Tuning a minibinder against a response regulator domain

The target is a response regulatory domain-containing protein from an Anaerolineales bacterium, and the sequence used here may be a single domain of it.

Target sequence: MKTPQALIVEDVSDLSIIFSKAVTAAGYEATCLADGQIAQTYLANHIPDLLVLDIHLPGLRGDMLLKQVQEDTRFSKTKIIIVTADTRRGDELREDADLVLQKPVSYLQLRDLSSRLTAVMDHLHTKPFHSECN

The starting design, a helical minibinder of 63 residues: SLADEALYIANFGIEMYEENGSADDQELRILKRAFKMYAETTDDEEELAKVRAKYDEIIAANQ

The site brings together two stretches of the target. One runs from V12, in a loop, into a helix carrying D14, L15, I17, I18, F19, K21 and A22. The other passes through a loop made of K103, P104, V105 and S106 and into a helix carrying Y107, L108, L110 and R111. The binder faces this surface with its first two helices.

Every structure and every effect on binding described here comes from computation, and none has been measured. Each step makes one or more substitutions in the reference, meaning the best design so far, and is ranked against it.

What happens with E27K? E27, on the binder's second helix, rests against the target's K21 and forms a salt bridge with it. The variant ranks far worse than the starting design, which remains the reference. It cannot be placed on the target with confidence, so there are no new contacts to read. The likely problem is the charge reversal, which replaces an attraction with two positive side chains facing each other.

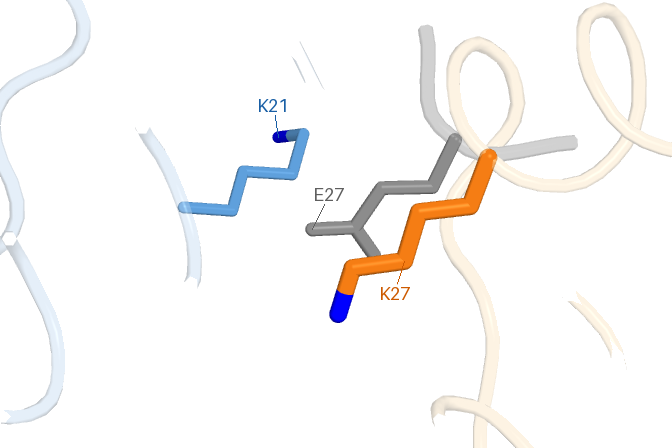
E27K beside the target's K21, with the old side chain in gray, the new one in orange and target residues in blue. The close-ups each come from a single predicted structure, whose polar contacts are dashed; only those that persist from model to model count as bonds in the text.

How does I30N fare? The binder's I30, one turn farther along the same helix, lies against D14, I17 and I18 of the target. This substitution ranks far worse and is dropped. No reliable binding arrangement emerges. Asparagine is close to isoleucine in size, but its polar amide is probably a poor cover for the target's two isoleucines, whose side chains offer it no hydrogen bonds.

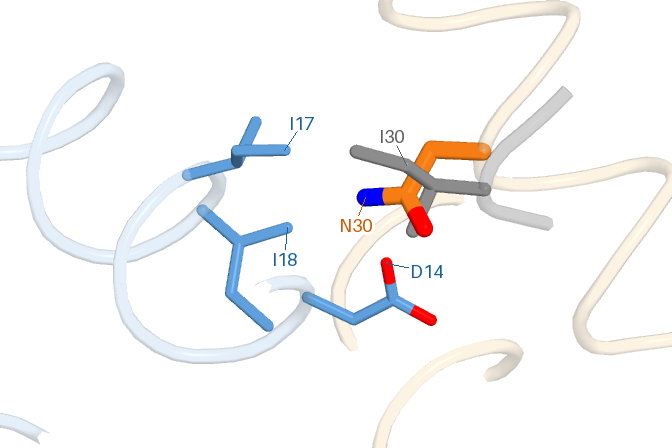
I30N with the target's D14, I17 and I18.

What about E5Q/I9S, early in the first helix? The binder's E5 touches the target's V12, while I9 meets the target's D14 and L15. Together the substitutions rank far worse, and the starting design stays. The variant's position on the target is uncertain. Serine removes most of a hydrophobic side chain and glutamine removes a charge, and either loss could matter.

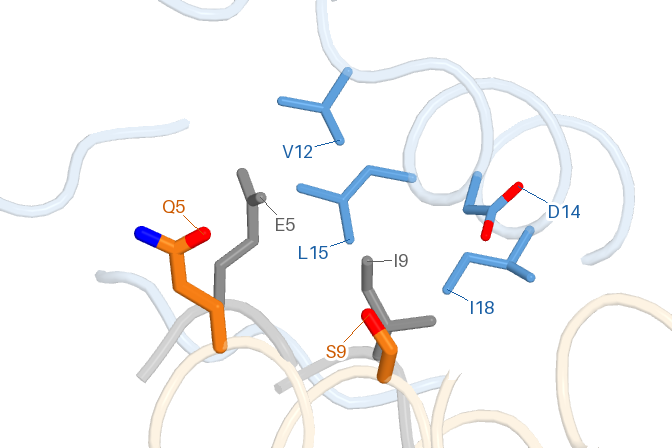
E5Q/I9S with the target's V12, D14, L15 and I18.

Does R29E make a difference? R29 sits on the binder's second helix and has no lasting contact with the target. The variant ranks better and becomes the reference. E29 makes no lasting contact either, and elsewhere the binder's I9 loses touch with the target's D14, so the contacts do not explain the gain. A more favorable overall charge is one possibility.

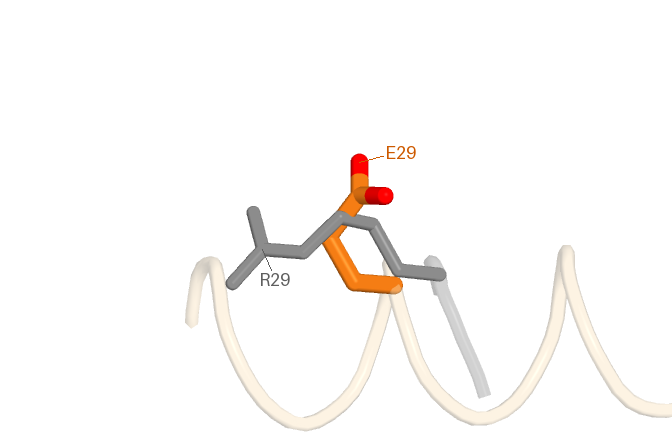
R29E, with no target residue near enough to be drawn.

What comes of adding G13L/K36E? Neither G13, in the binder's first helix, nor K36, in its second, consistently touches the target. The pair ranks better, and both substitutions join R29E in the reference. L13 now reaches the target's I18, while E36 stays out of contact. The binder's E15 also gains a hydrogen bond to the backbone of the target's L108, though it stops packing against Y107. Leucine plausibly fills a gap over I18 and steadies the helix, which glycine does poorly, but this step cannot divide the credit between the two changes.

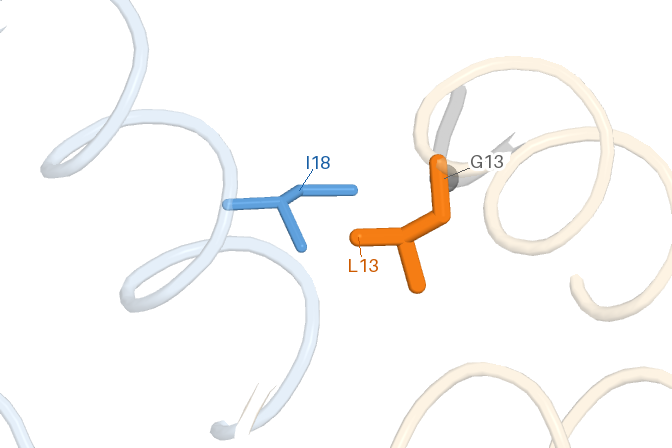
G13L with the target's I18.

How does the design respond to F12D/E19N? In the binder's first helix, F12 spans both halves of the site, touching the target's I18, F19, A22, V105, S106 and Y107. The binder's E19 leans on the target's Y107 and L108 and makes a salt bridge with R111. The result ranks worse and is not kept. The binder adopts a different pose, in which D12 touches and hydrogen bonds to the target's S106 and N19 has no regular partner. Burying aspartate in a hydrophobic patch is costly and may drive the rearrangement, although the lost salt bridge could contribute.

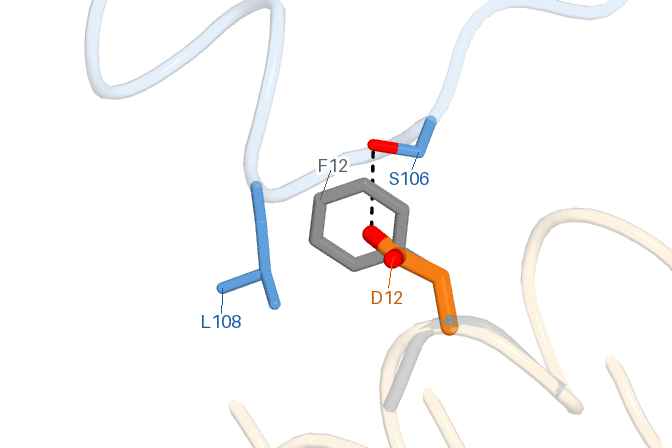
F12D with the target's S106 and L108, the old binder superimposed on the new pose.

What does Y8M do? Y8, on the binder's first helix, contacts the target's L15, F19, K103, P104 and V105, and hydrogen bonds to the backbone of V105. Methionine ranks better here and is carried forward. M8 gives up the hydrogen bond and the F19 contact but keeps the rest, and the binder's E15 packs against the target's Y107 again. A slimmer, flexible side chain may let the helix settle more comfortably, though the contacts alone do not make the reason clear.

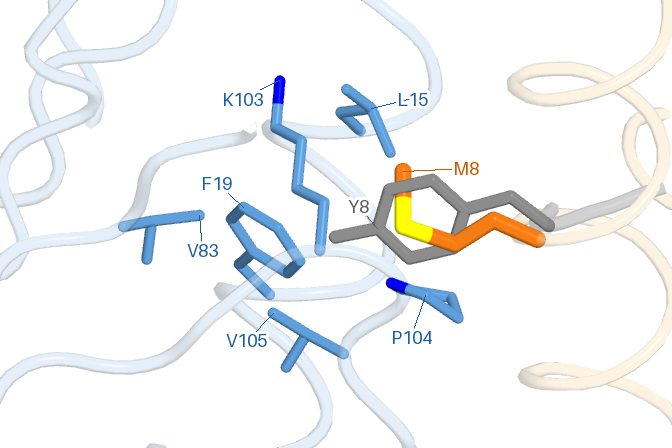
Y8M among the target's L15, F19, V83, K103, P104 and V105.

Where does Q26I land? Q26, on the binder's second helix, lies against the target's I17 and hydrogen bonds to K21. The variant ranks about the same, so the reference is unchanged. I26 only grazes I17, and its side chain cannot make the hydrogen bond. That bond seems dispensable, perhaps because the binder's D24 and E27 already pair with the same lysine.

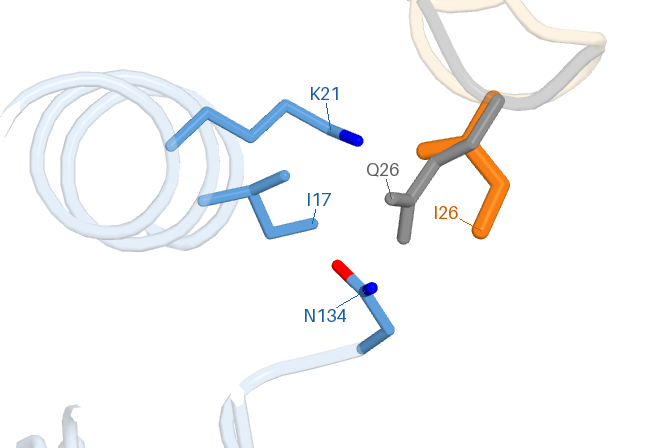
Q26I with the target's I17, K21 and N134.

And N20R? N20, at the end of the binder's first helix, just brushes the target's Y107. The ranking is essentially unchanged, and N20 stays. Arginine makes the same marginal contact, which suggests that a longer, charged side chain finds little to use at this edge of the interface.

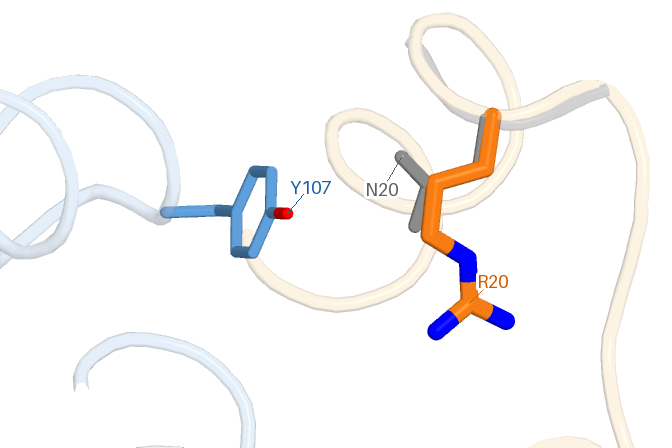
N20R beside the target's Y107.

What is the effect of E19Q? The binder's E19 sits against the target's Y107 and L108 while pairing with R111. This variant ranks about level with the reference and is not adopted. Q19 retains the packing and loses the salt bridge. The charge pair apparently adds little, as is often the case when water competes for both partners.

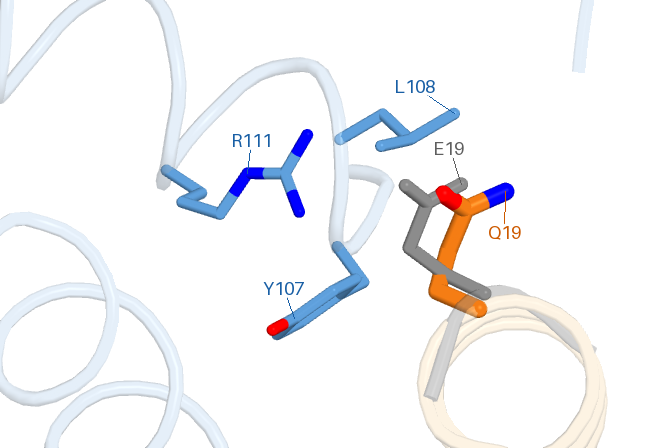
E19Q with the target's Y107, L108 and R111.

How does M8Y/E15R compare? The binder's M8 touches the target's L15, K103, P104 and V105. E15, two turns along the first helix, hydrogen bonds to the target's S106 and to the backbone of Y107 and L108, and packs against those last two. The combination ranks far worse and is discarded. Y8 recovers its earlier contacts, but R15 keeps only the packing against L108. The binder also loses the contact from E5 to the target's V12 and the salt bridge from E19 to R111.

Restoring tyrosine undoes an earlier gain, and the size of this drop suggests that E15R adds a cost of its own. Backbone NH groups at the start of a helix, where the target's Y107 and L108 sit, suit a carboxylate well, and the arginine side chain cannot accept their hydrogen bonds.

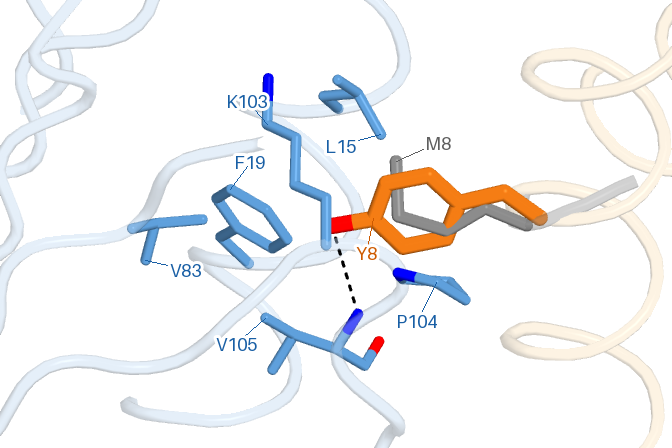
M8Y, from the M8Y/E15R pair, with the target's L15, F19, V83, K103, P104 and V105.

What if two acidic side chains are shortened, as in E19D/E27D? The binder's E19 pairs with the target's R111 and touches Y107 and L108, while E27 pairs with and rests against the target's K21. The variant ranks about the same, and the reference keeps its glutamates. Both aspartates preserve the packing and the salt bridges. The long, flexible arginine and lysine of the target can probably adjust to partners that are one carbon shorter.

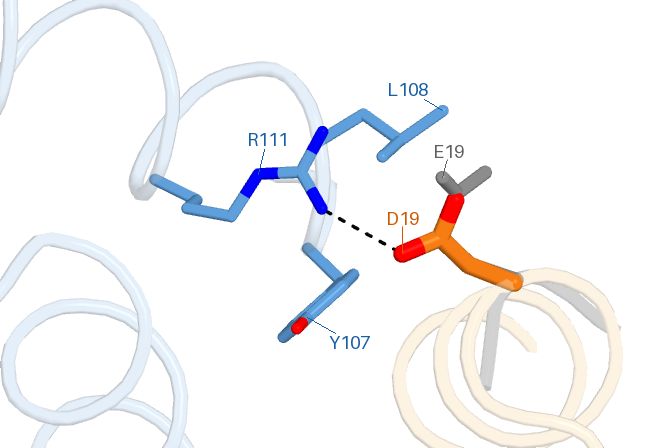
E19D with the target's Y107, L108 and R111.

What follows from I9L/E27R? In the current reference, the binder's I9 contacts the target's L15 and I18, and E27 holds its salt bridge to K21. This pair ranks far worse and is set aside. The prediction finds no dependable placement for the binder. A positive charge facing K21 is the natural suspect, since E27K alone has a similar effect and the variant carrying E27D holds level. Whether leucine fits at position 9 remains open.

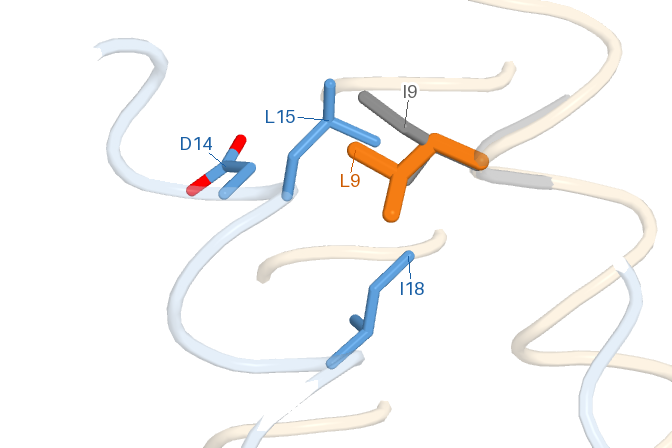
I9L with the target's D14, L15 and I18, the variant superimposed on the earlier design's pose.

How does L13K turn out? The binder's L13 lies against the target's I18. With lysine there, the design ranks far worse, so leucine stays. K13 finds no stable contact and the pose shifts. The binder's I9 leaves the target's L15 and I18 for D14, and its F12 loses the target's F19, while its E5 and M8 pick up L15 and F19 respectively. A charged group next to I18 probably needs to stay in water and unsettles the surrounding packing, a problem that neither glycine nor leucine would create.

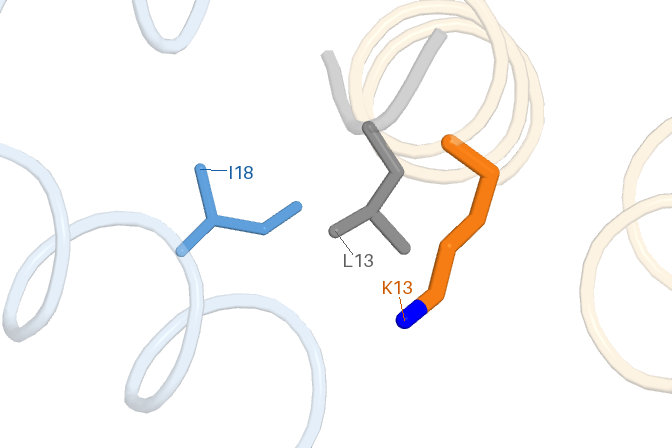
L13K with the target's I18.

What does M8I/F12W bring? The binder's M8 lies against the target's L15 and the loop from K103 to V105, and F12 sits among the target's I18, F19, A22 and V105 to Y107. The variant ranks far worse, leaving the reference in place. No trustworthy pose is available to inspect. Tryptophan may be too bulky for the space phenylalanine fills, and branched isoleucine may lack the reach of methionine, but their effects cannot be separated.

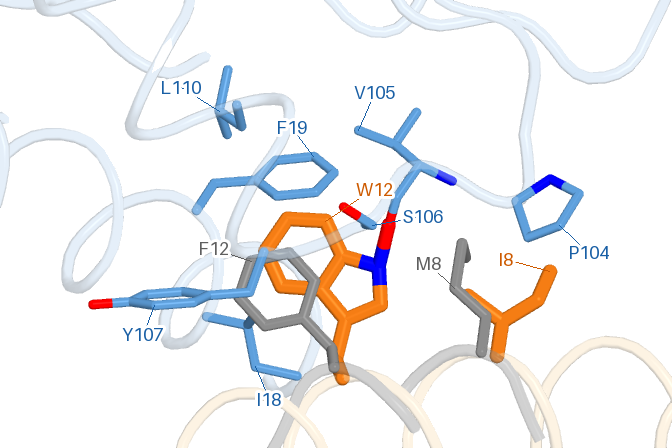
M8I/F12W with the target's I18, F19, P104, V105, S106, Y107 and L110.

Where does M8Y/R33N rank? The binder's M8 contacts the target's L15, K103, P104 and V105, and R33, on the second helix, forms a salt bridge with the target's D14. The pair ranks worse and is not kept. Y8 again reaches the target's F19 and hydrogen bonds to the V105 backbone, while N33 makes no persistent contact. Tyrosine already ranks worse than methionine at this position, so the result does not show how much the salt bridge is worth.

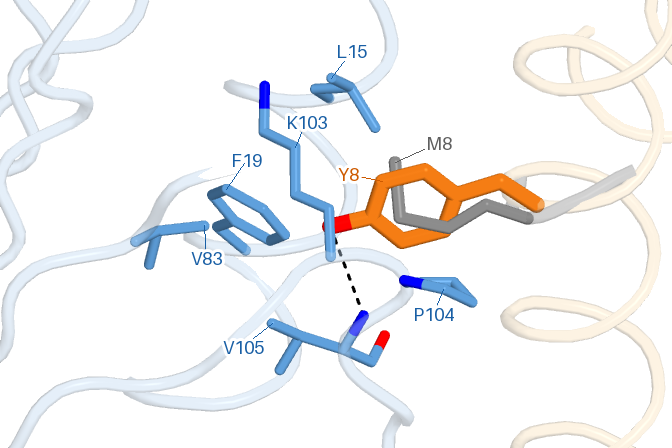
M8Y, from the M8Y/R33N pair, with the target's L15, F19, V83, K103, P104 and V105.

The best design overall is Y8M/G13L/R29E/K36E. It ranks far better than the starting design, and its interface is predicted with confidence.

Final sequence: SLADEALMIANFLIEMYEENGSADDQELEILKRAFEMYAETTDDEEELAKVRAKYDEIIAANQ

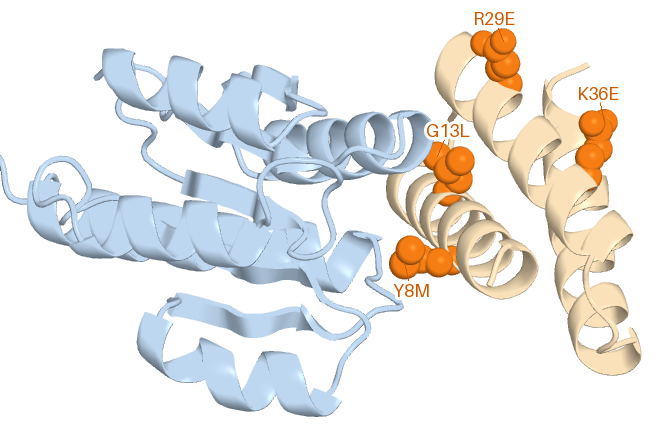
The whole final complex, with the target in pale blue, the binder in pale orange and the side chains that differ from the start as orange spheres.

The predictions favor a binder that covers the target's L15, I17, I18, F19 and the loop around V105 with a hydrophobic face, here made of M8, I9, F12, L13 and I30. Single substitutions support methionine over tyrosine at binder position 8, leucine over lysine at 13 and isoleucine over asparagine at 30. The case for keeping I9 and F12 rests on their contacts and on paired substitutions, so it is less direct.

Around that face, the predictions favor an acidic residue at binder position 27, either glutamate or aspartate, to meet the target's K21, and probably a glutamate at 15 to meet the backbone of the target's Y107 and L108. Glutamate is also preferred to arginine at binder position 29, despite making no steady contact. Binder positions 19, 20 and 26 are more forgiving, with Q19, D19, R20 and I26 all tolerated. The changes to avoid are polar or charged side chains in the hydrophobic face, a positive charge at 27 and probably at 15, and possibly a ring larger than phenylalanine at 12.